# Substitutions in a nanobody directed at a KaiC-like domain

The site considered here, on a KaiC-like domain-containing protein from Thermococcaceae, mixes aliphatic side chains with charged and polar groups. A binder must cover the former while compensating the latter for the water they lose. Structures and binding effects alike are model predictions, and none is an experimental finding.

Target sequence: MEMRKEMLFDVMDKTPFGDLVLIEDETSYGSVLVAYALLRYARERGMKIMIDDILDSLFLVKKHLEFFGIREDFSNAIVIKTGGKMDVGNVIRKIPLEPELVIYLSRYESLINEIFSIGEYINIILNPERLFAFVEKPTELYMVINFIQGFLGNKSRKAFYIIDKNIASTLKFNPIPELEGIATTVAYIRGENGKGKVTFGKTPFIELLDREFEISLEKVLQW

Starting nanobody (VHH): QVQLQESGGGLVQPGSSLRLSCAASGFTFSEHFMHWVRQAPGKGPEWVSIILPNGQFFNYATSVKGRFSISRDNPSKTLYLQMNSLRPEDSAVYYCARRYTIDDDDYDPLGDNIYRGQGTQVTVSS

Co-folded model of the target and the binder:
Amino acid sequence: MEMRKEMLFDVMDKTPFGDLVLIEDETSYGSVLVAYALLRYARERGMKIMIDDILDSLFLVKKHLEFFGIREDFSNAIVIKTGGKMDVGNVIRKIPLEPELVIYLSRYESLINEIFSIGEYINIILNPERLFAFVEKPTELYMVINFIQGFLGNKSRKAFYIIDKNIASTLKFNPIPELEGIATTVAYIRGENGKGKVTFGKTPFIELLDREFEISLEKVLQW
Amino acid sequence: QVQLQESGGGLVQPGSSLRLSCAASGFTFSEHFMHWVRQAPGKGPEWVSIILPNGQFFNYATSVKGRFSISRDNPSKTLYLQMNSLRPEDSAVYYCARRYTIDDDDYDPLGDNIYRGQGTQVTVSS
Repeated sequence: MEMRKEMLFDVMDKTPFGDLVLIEDETSYGSVLVAYALLRYARERGMKIMIDDILDSLFLVKKHLEFFGIREDFSNAIVIKTGGKMDVGNVIRKIPLEPELVIYLSRYESLINEIFSIGEYINIILNPERLFAFVEKPTELYMVINFIQGFLGNKSRKAFYIIDKNIASTLKFNPIPELEGIATTVAYIRGENGKGKVTFGKTPFIELLDREFEISLEKVLQW
Repeated sequence: QVQLQESGGGLVQPGSSLRLSCAASGFTFSEHFMHWVRQAPGKGPEWVSIILPNGQFFNYATSVKGRFSISRDNPSKTLYLQMNSLRPEDSAVYYCARRYTIDDDDYDPLGDNIYRGQGTQVTVSS
């Protein structure tokens, strides 16, 4: 079944502020596809959008969109960079990755608490597995997981975590099982026969459970 | 040394407009969120507005939305609050403010970490 613009936008409209949506990407283009779809949604709804750009993930999204003939500068997106060097969009803060994860989380917390005052927004967290790659022991894993869990129910944002499932599975401590426990919606994107397939493992929308949708970048780009 | 100096307050009649200014120095103004806060006699502080470092995103308290407009000029290190359709309940001392972060010398993990200027009085009298 093809993923239609109207159906996806209706689901996003009904997703409450304070929710965490986990998107497990098994493809080479899931971050590009999902980030662009969310950008289109935010623009059509006149919503603020914030992107957590982890180690230049947003630069890669922009370059891959250019490969498909799309010149997207993300000029309407608020961008917080975690590490990296390549600025895309309205970068309001750059937070270096420090050897001590607690210092990074403290800096991020101070910033995000101020951002909550801007009102309601969509938050895209690109490739959080890149942060989890710095986790060396279980106490650090639960430090990051508890940090993320602490934002659940915060009515300032709808949060969309786009995680590379293949890379996450190679990490010393794979964060996906813990993130699935926190998320109100879990979606899977896998590539088959030149098309993306989307399924929902966890969702408040019963009509989506146990269904499979076909999606392609070319179709999303025409929305 | 962080300094914030508000100006532009005064005594006005209901329905009038005023524009407040805040001159900033002692920090990289263009990198900080800026806020307006007001405090009426005998009341606690009330948050009024926020503007992001690049000036493109902002928000307001429900009580002033549609009447007040926040802006900033990063080259001149100046924050503004345009106040239209003023009401008697808008009477207060208005402060511009920024937060200290963990990177600031004055940061206190047990404190509110808000630095504000001396304020400017706005009085709306019927």

Numbering is sequential along each chain and follows no antibody scheme. All substitutions are in the binder, and each design is built on and compared with the best so far, called the template.

## Phe33Tyr, Ile50Asp, Asn54Asp and Asn59Pro

The predicted interaction suffers under these four substitutions. In the template, Phe33 in CDR1 lies against target Ile92, Leu111, Glu114 and Ile115. In CDR2, Ile50 and Asn59 meet target Ser117 and Ile118, while Asn54 grazes target Asn90. The variant cannot be placed reliably. Added polarity beside hydrophobic residues may be costly, but no single substitution can be blamed.

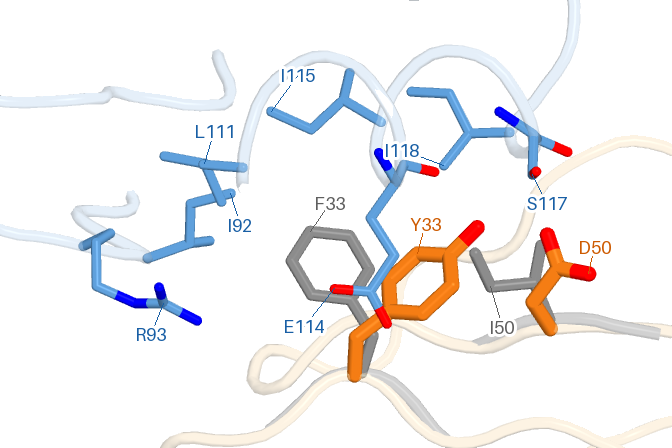
Phe33Tyr and Ile50Asp are overlaid on the template's pose, with old side chains gray, new ones orange and target residues, including Ile92, Ile115 and Ile118, blue. Each close-up shows one of several predicted models, with close polar atoms joined by dashes; some don't hold up in repeat predictions, and the text doesn't count them.

## Asn59Gly

With Asn59Gly, affinity is expected to decrease. Asn59 hydrogen-bonds to the backbone of target Ser117 and rests against target Ile118. Glycine has no side chain for either role, a plausible explanation, although the variant's pose is uncertain.

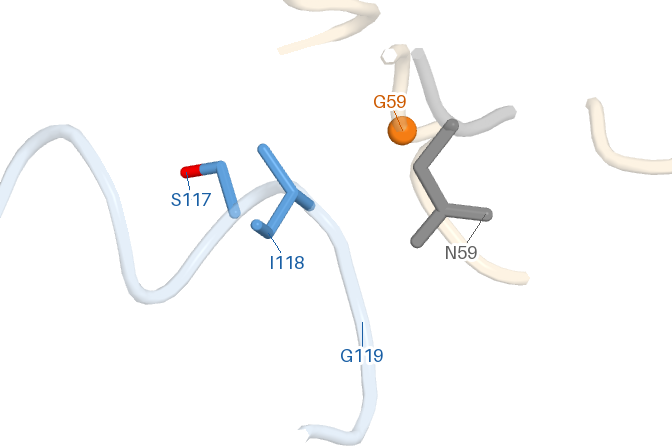
Asn59Gly is shown beside target Ser117, Ile118 and Gly119.

## Asn59Arg

The Asn59Arg variant is predicted to bind more weakly than the template. No dependable pose emerges. Arginine can donate hydrogen bonds, so the result suggests that the backbone of target Ser117 is better matched by a short, neutral amide.

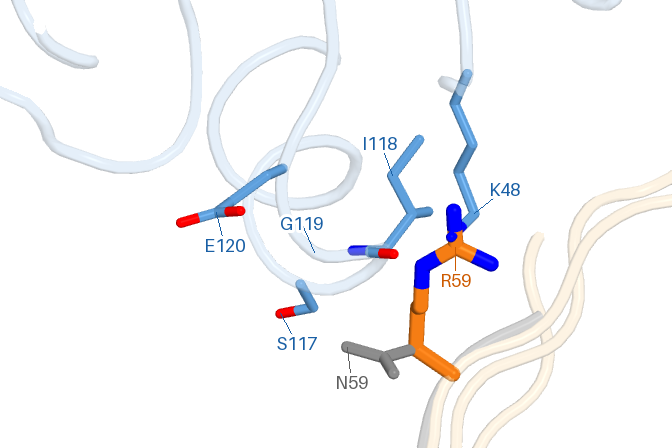
Asn59Arg is overlaid on the template's pose near target Lys48, Ser117, Ile118 and Glu120.

## Gln56Leu and Arg99Lys

This pair amounts to a large upgrade in predicted binding and becomes the template. Position 56 in CDR2 still only brushes target Asn90, and Lys99 in CDR3 lies against target Glu114 as arginine did, offering the same charge on a slimmer side chain. Binder Asn54 gains a hydrogen bond to target Asn90. These modest changes neither explain the size of the gain nor show which substitution supplies it.

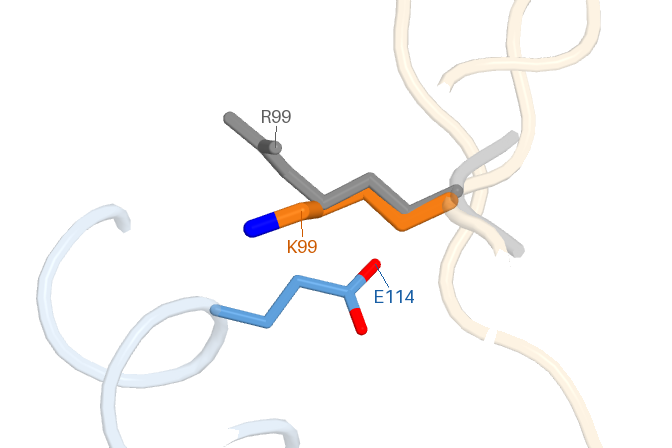
Arg99Lys is shown beside target Glu114.

## Pro53Gln

The modelled interaction benefits from Pro53Gln, which is carried forward. Proline at this CDR2 position simply rests on target Ile92. Glutamine keeps that contact and adds a hydrogen bond to the same residue's backbone, the likely source of the gain. Neighbouring binder Leu52 shifts from target Ile92 to Ile115.

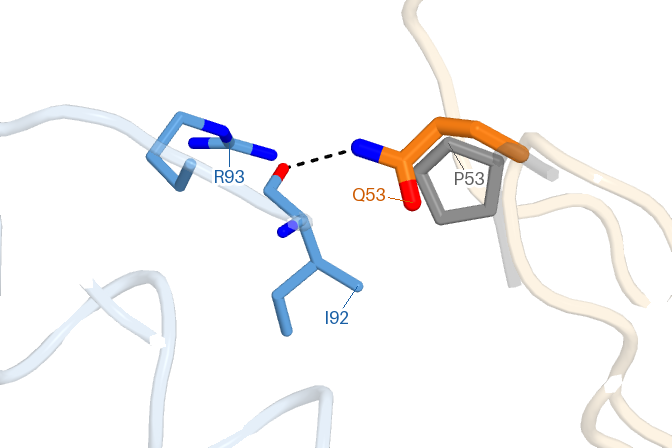
Pro53Gln is shown with target Ile92 and Arg93.

## Phe33His and Phe57Ile

When these substitutions are combined, computed affinity falls. The smaller, more polar His33 retains only target Ile115 among phenylalanine's partners. In CDR2, Ile57 keeps target Ile78 but exchanges Asn76 and Asn90 for Ile118. Binder Gln53 also loses its hydrogen bond, and new contacts from binder His35 and Trp47 apparently do not compensate.

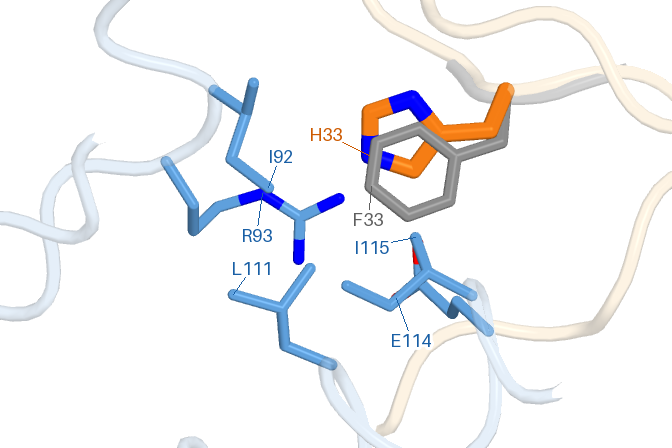
Phe33His is shown among target Ile92, Leu111, Glu114 and Ile115.

## Gln53Leu and Lys99His

This variant is expected to bind far more weakly than the template. Without a reliable pose, the explanation rests on chemistry. Leucine lacks the amide that bonds to the backbone of target Ile92, and histidine, shorter than lysine and mostly neutral, may complement target Glu114 poorly.

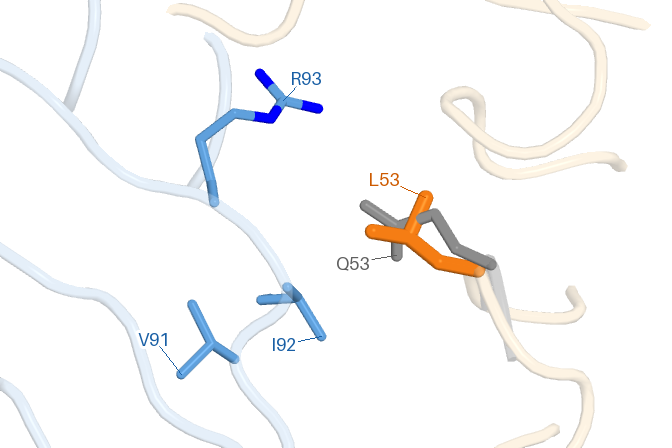
Gln53Leu is overlaid on the template's pose beside target Val91, Ile92 and Arg93.

## Phe33Val and Leu52Tyr

The pair represents a large downgrade in predicted binding. In the template, Phe33 and Leu52 together cover target Ile78, Ile92, Leu111, Ile115 and Ile118. The variant's position is unresolved, but valine may underfill this hydrophobic patch while tyrosine may crowd it.

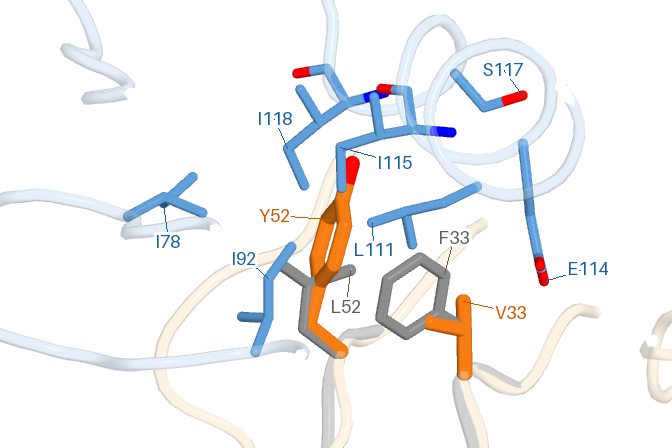
Leu52Tyr and Phe33Val are overlaid on the template's pose against target Ile78, Ile92, Ile115 and Ile118.

## Gln53Asn, Tyr100Arg, Ile102Leu and Pro109Gly

The computed interaction benefits, and all four substitutions enter the template. Asn53 preserves the bond to the backbone of target Ile92 with a shorter amide. In CDR3, Arg100 skims target Ser110 and Leu102 lies against target Ser106 and Arg107, as their predecessors did, while position 109 makes no lasting contact before or after. Binder Lys99 gains a hydrogen bond to the backbone of target Ser110, and Leu52 loses target Ile115. A subtle adjustment of CDR3 may help, but the contributions cannot be separated.

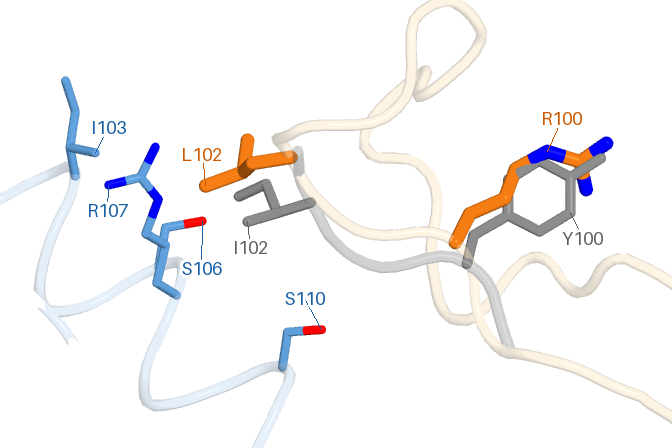
Ile102Leu and Tyr100Arg are shown with target Ile103, Ser106, Arg107 and Ser110.

## Asn53Asp, Asn54Leu, Asp103Asn and Asp112Glu

With this set, affinity is predicted to decrease. Asp53 trades the bond to the backbone of target Ile92 for a salt bridge with target Arg93, and Leu54 touches target Asn90 without hydrogen-bonding to it. In CDR3, neutral Asn103 forfeits a salt bridge with target Arg107, while position 112 still has no steady partner. Any of the lost polar links could contribute.

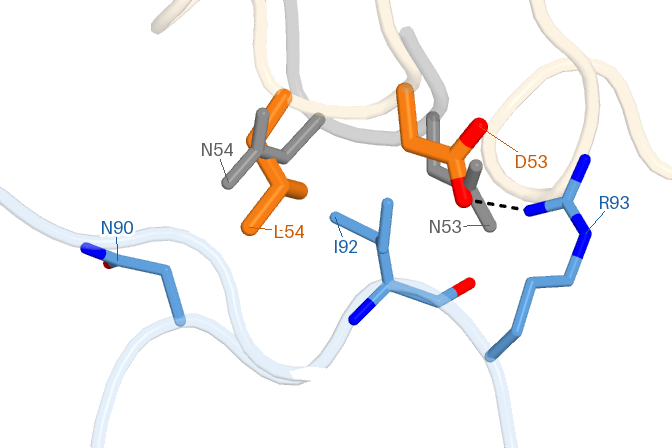
Asn53Asp and Asn54Leu are shown beside target Asn90, Ile92 and Arg93.

## Phe33Met, Asn54Arg, Leu102Asp and Asp103Gly

This design shows weaker modelled binding than the template. Flexible Met33 loses target Ile92 and Leu111, and Arg54 gives up the hydrogen bond to target Asn90. The salt bridge with target Arg107 moves from binder position 103 to Asp102, which no longer touches target Ser106. Preserving that charge pair seems insufficient to offset the losses.

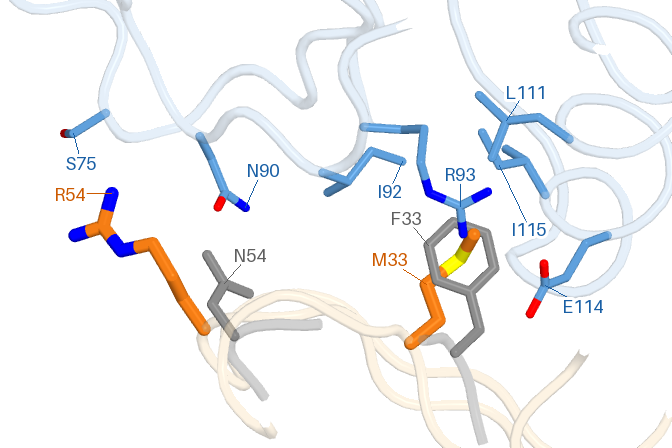
Phe33Met and Asn54Arg are shown with target Asn90, Ile92, Leu111, Glu114 and Ile115.

## Asn53Asp

On its own, Asn53Asp is a downgrade in predicted binding. The salt bridge with target Arg93 again replaces the bond to the backbone of target Ile92, and here the packing against Ile92 goes too, although the backbone of binder Glu31 gains a bond to Arg93. Aspartate resembles asparagine in size but has no side-chain donor, suggesting that the amide matters more than a charge pair.

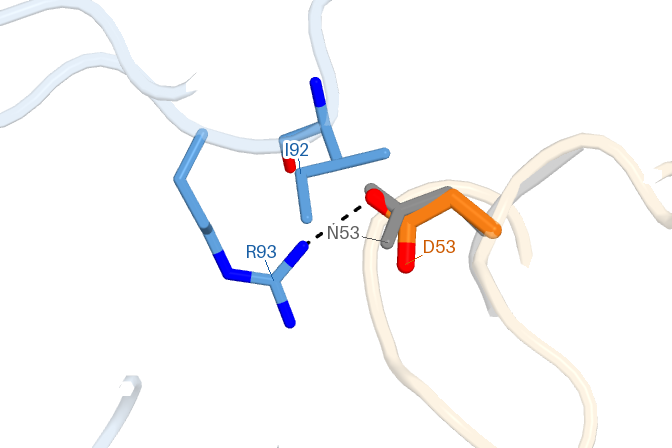
Asn53Asp is shown next to target Ile92 and Arg93.

## Phe33His and Phe57Trp

The predicted interaction suffers greatly from this pair. His33 loses target Leu111, while the bulky Trp57 leaves target Asn76 and Asn90 to span Lys48, Ile49, Ile78, Ile118 and Tyr121. Binder Asn54 and Lys99 both lose their hydrogen bonds. The broader reach of tryptophan may disturb the fit elsewhere, though histidine could equally be responsible.

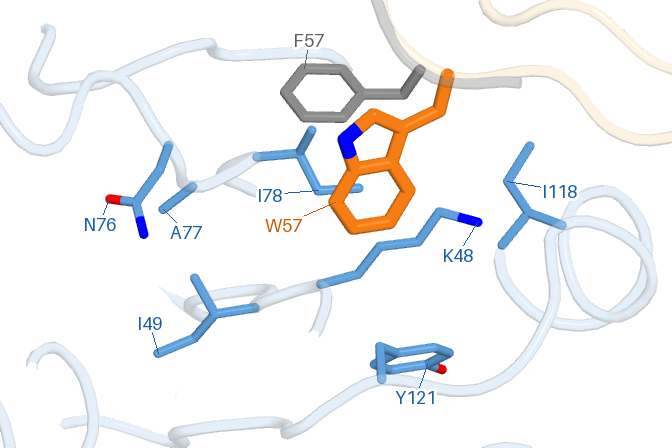
Phe57Trp is shown among target Lys48, Asn76, Ile78, Ile118 and Tyr121.

## Asp103Leu

Following Asp103Leu, expected affinity drops. The salt bridge with target Arg107 disappears, leucine finds no stable partner, and binder Lys99 loses its bond to target Ser110. The carboxylate may therefore help to hold CDR3 against this helix.

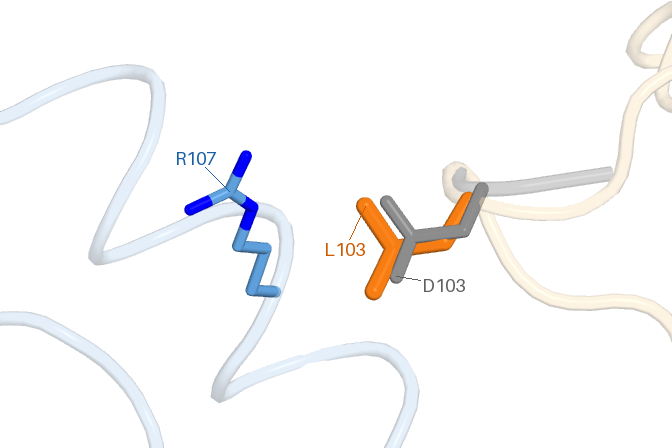
Asp103Leu is shown with target Arg107.

## Leu56Phe

The Leu56Phe variant is predicted to bind about as well as the template, which keeps leucine. Where leucine scarcely reaches target Asn90, phenylalanine covers target Ser75, Asn76, Ile78 and Asn90, and binder Phe57 and Phe58 engage target Lys48. However, the hydrogen bonds of binder Asn54 and Lys99 are lost, perhaps cancelling the added packing.

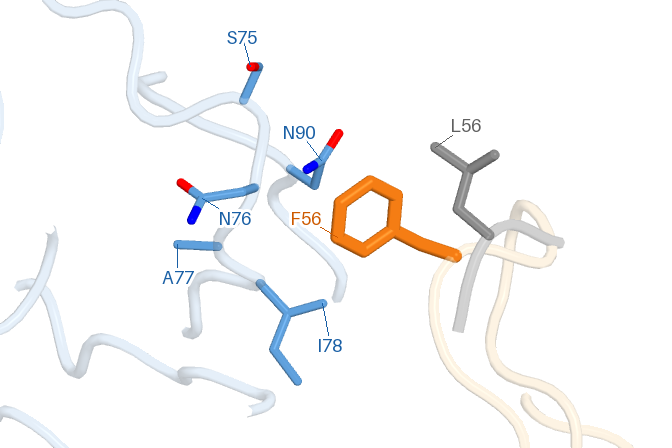
Leu56Phe is shown beside target Ser75, Asn76, Ile78 and Asn90.

## The resulting design

The best design carries Pro53Asn, Gln56Leu, Arg99Lys, Tyr100Arg, Ile102Leu and Pro109Gly. Its predicted binding is far better than that of the start, and its interface is modelled with confidence.

Final sequence: QVQLQESGGGLVQPGSSLRLSCAASGFTFSEHFMHWVRQAPGKGPEWVSIILNNGLFFNYATSVKGRFSISRDNPSKTLYLQMNSLRPEDSAVYYCARKRTLDDDDYDGLGDNIYRGQGTQVTVSS

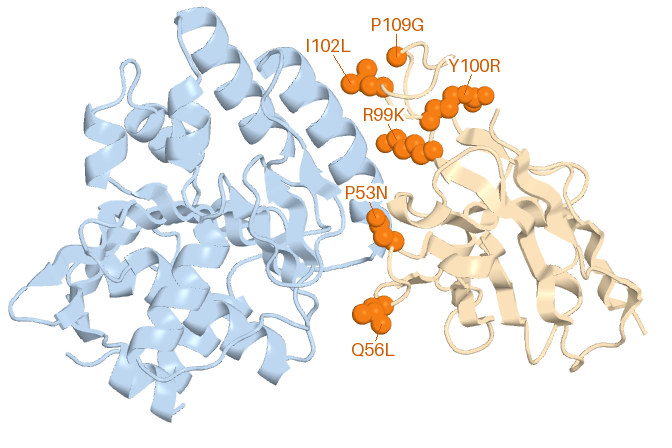
The whole complex shows the target in pale blue and the binder in pale orange, with side chains that differ from the start as orange spheres.

## What this target asks of a binder

The predictions favor a hydrophobic centre, with binder Phe33, Ile50, Leu52 and Phe57 covering target Ile78, Ile92, Leu111, Ile115 and Ile118. Every design that alters this centre fares worse, although none changes just one residue.

Around it, they favor short amides at binder positions 53 and 59 to bond with the target backbone, and a carboxylate at 103 facing target Arg107. Binder Asn54 near target Asn90, and Lys99 near target Glu114 together with Leu56, are supported only by combined substitutions. The results argue against resizing the central side chains or making them polar, and against sacrificing these hydrogen bonds for a new salt bridge or a larger contact surface.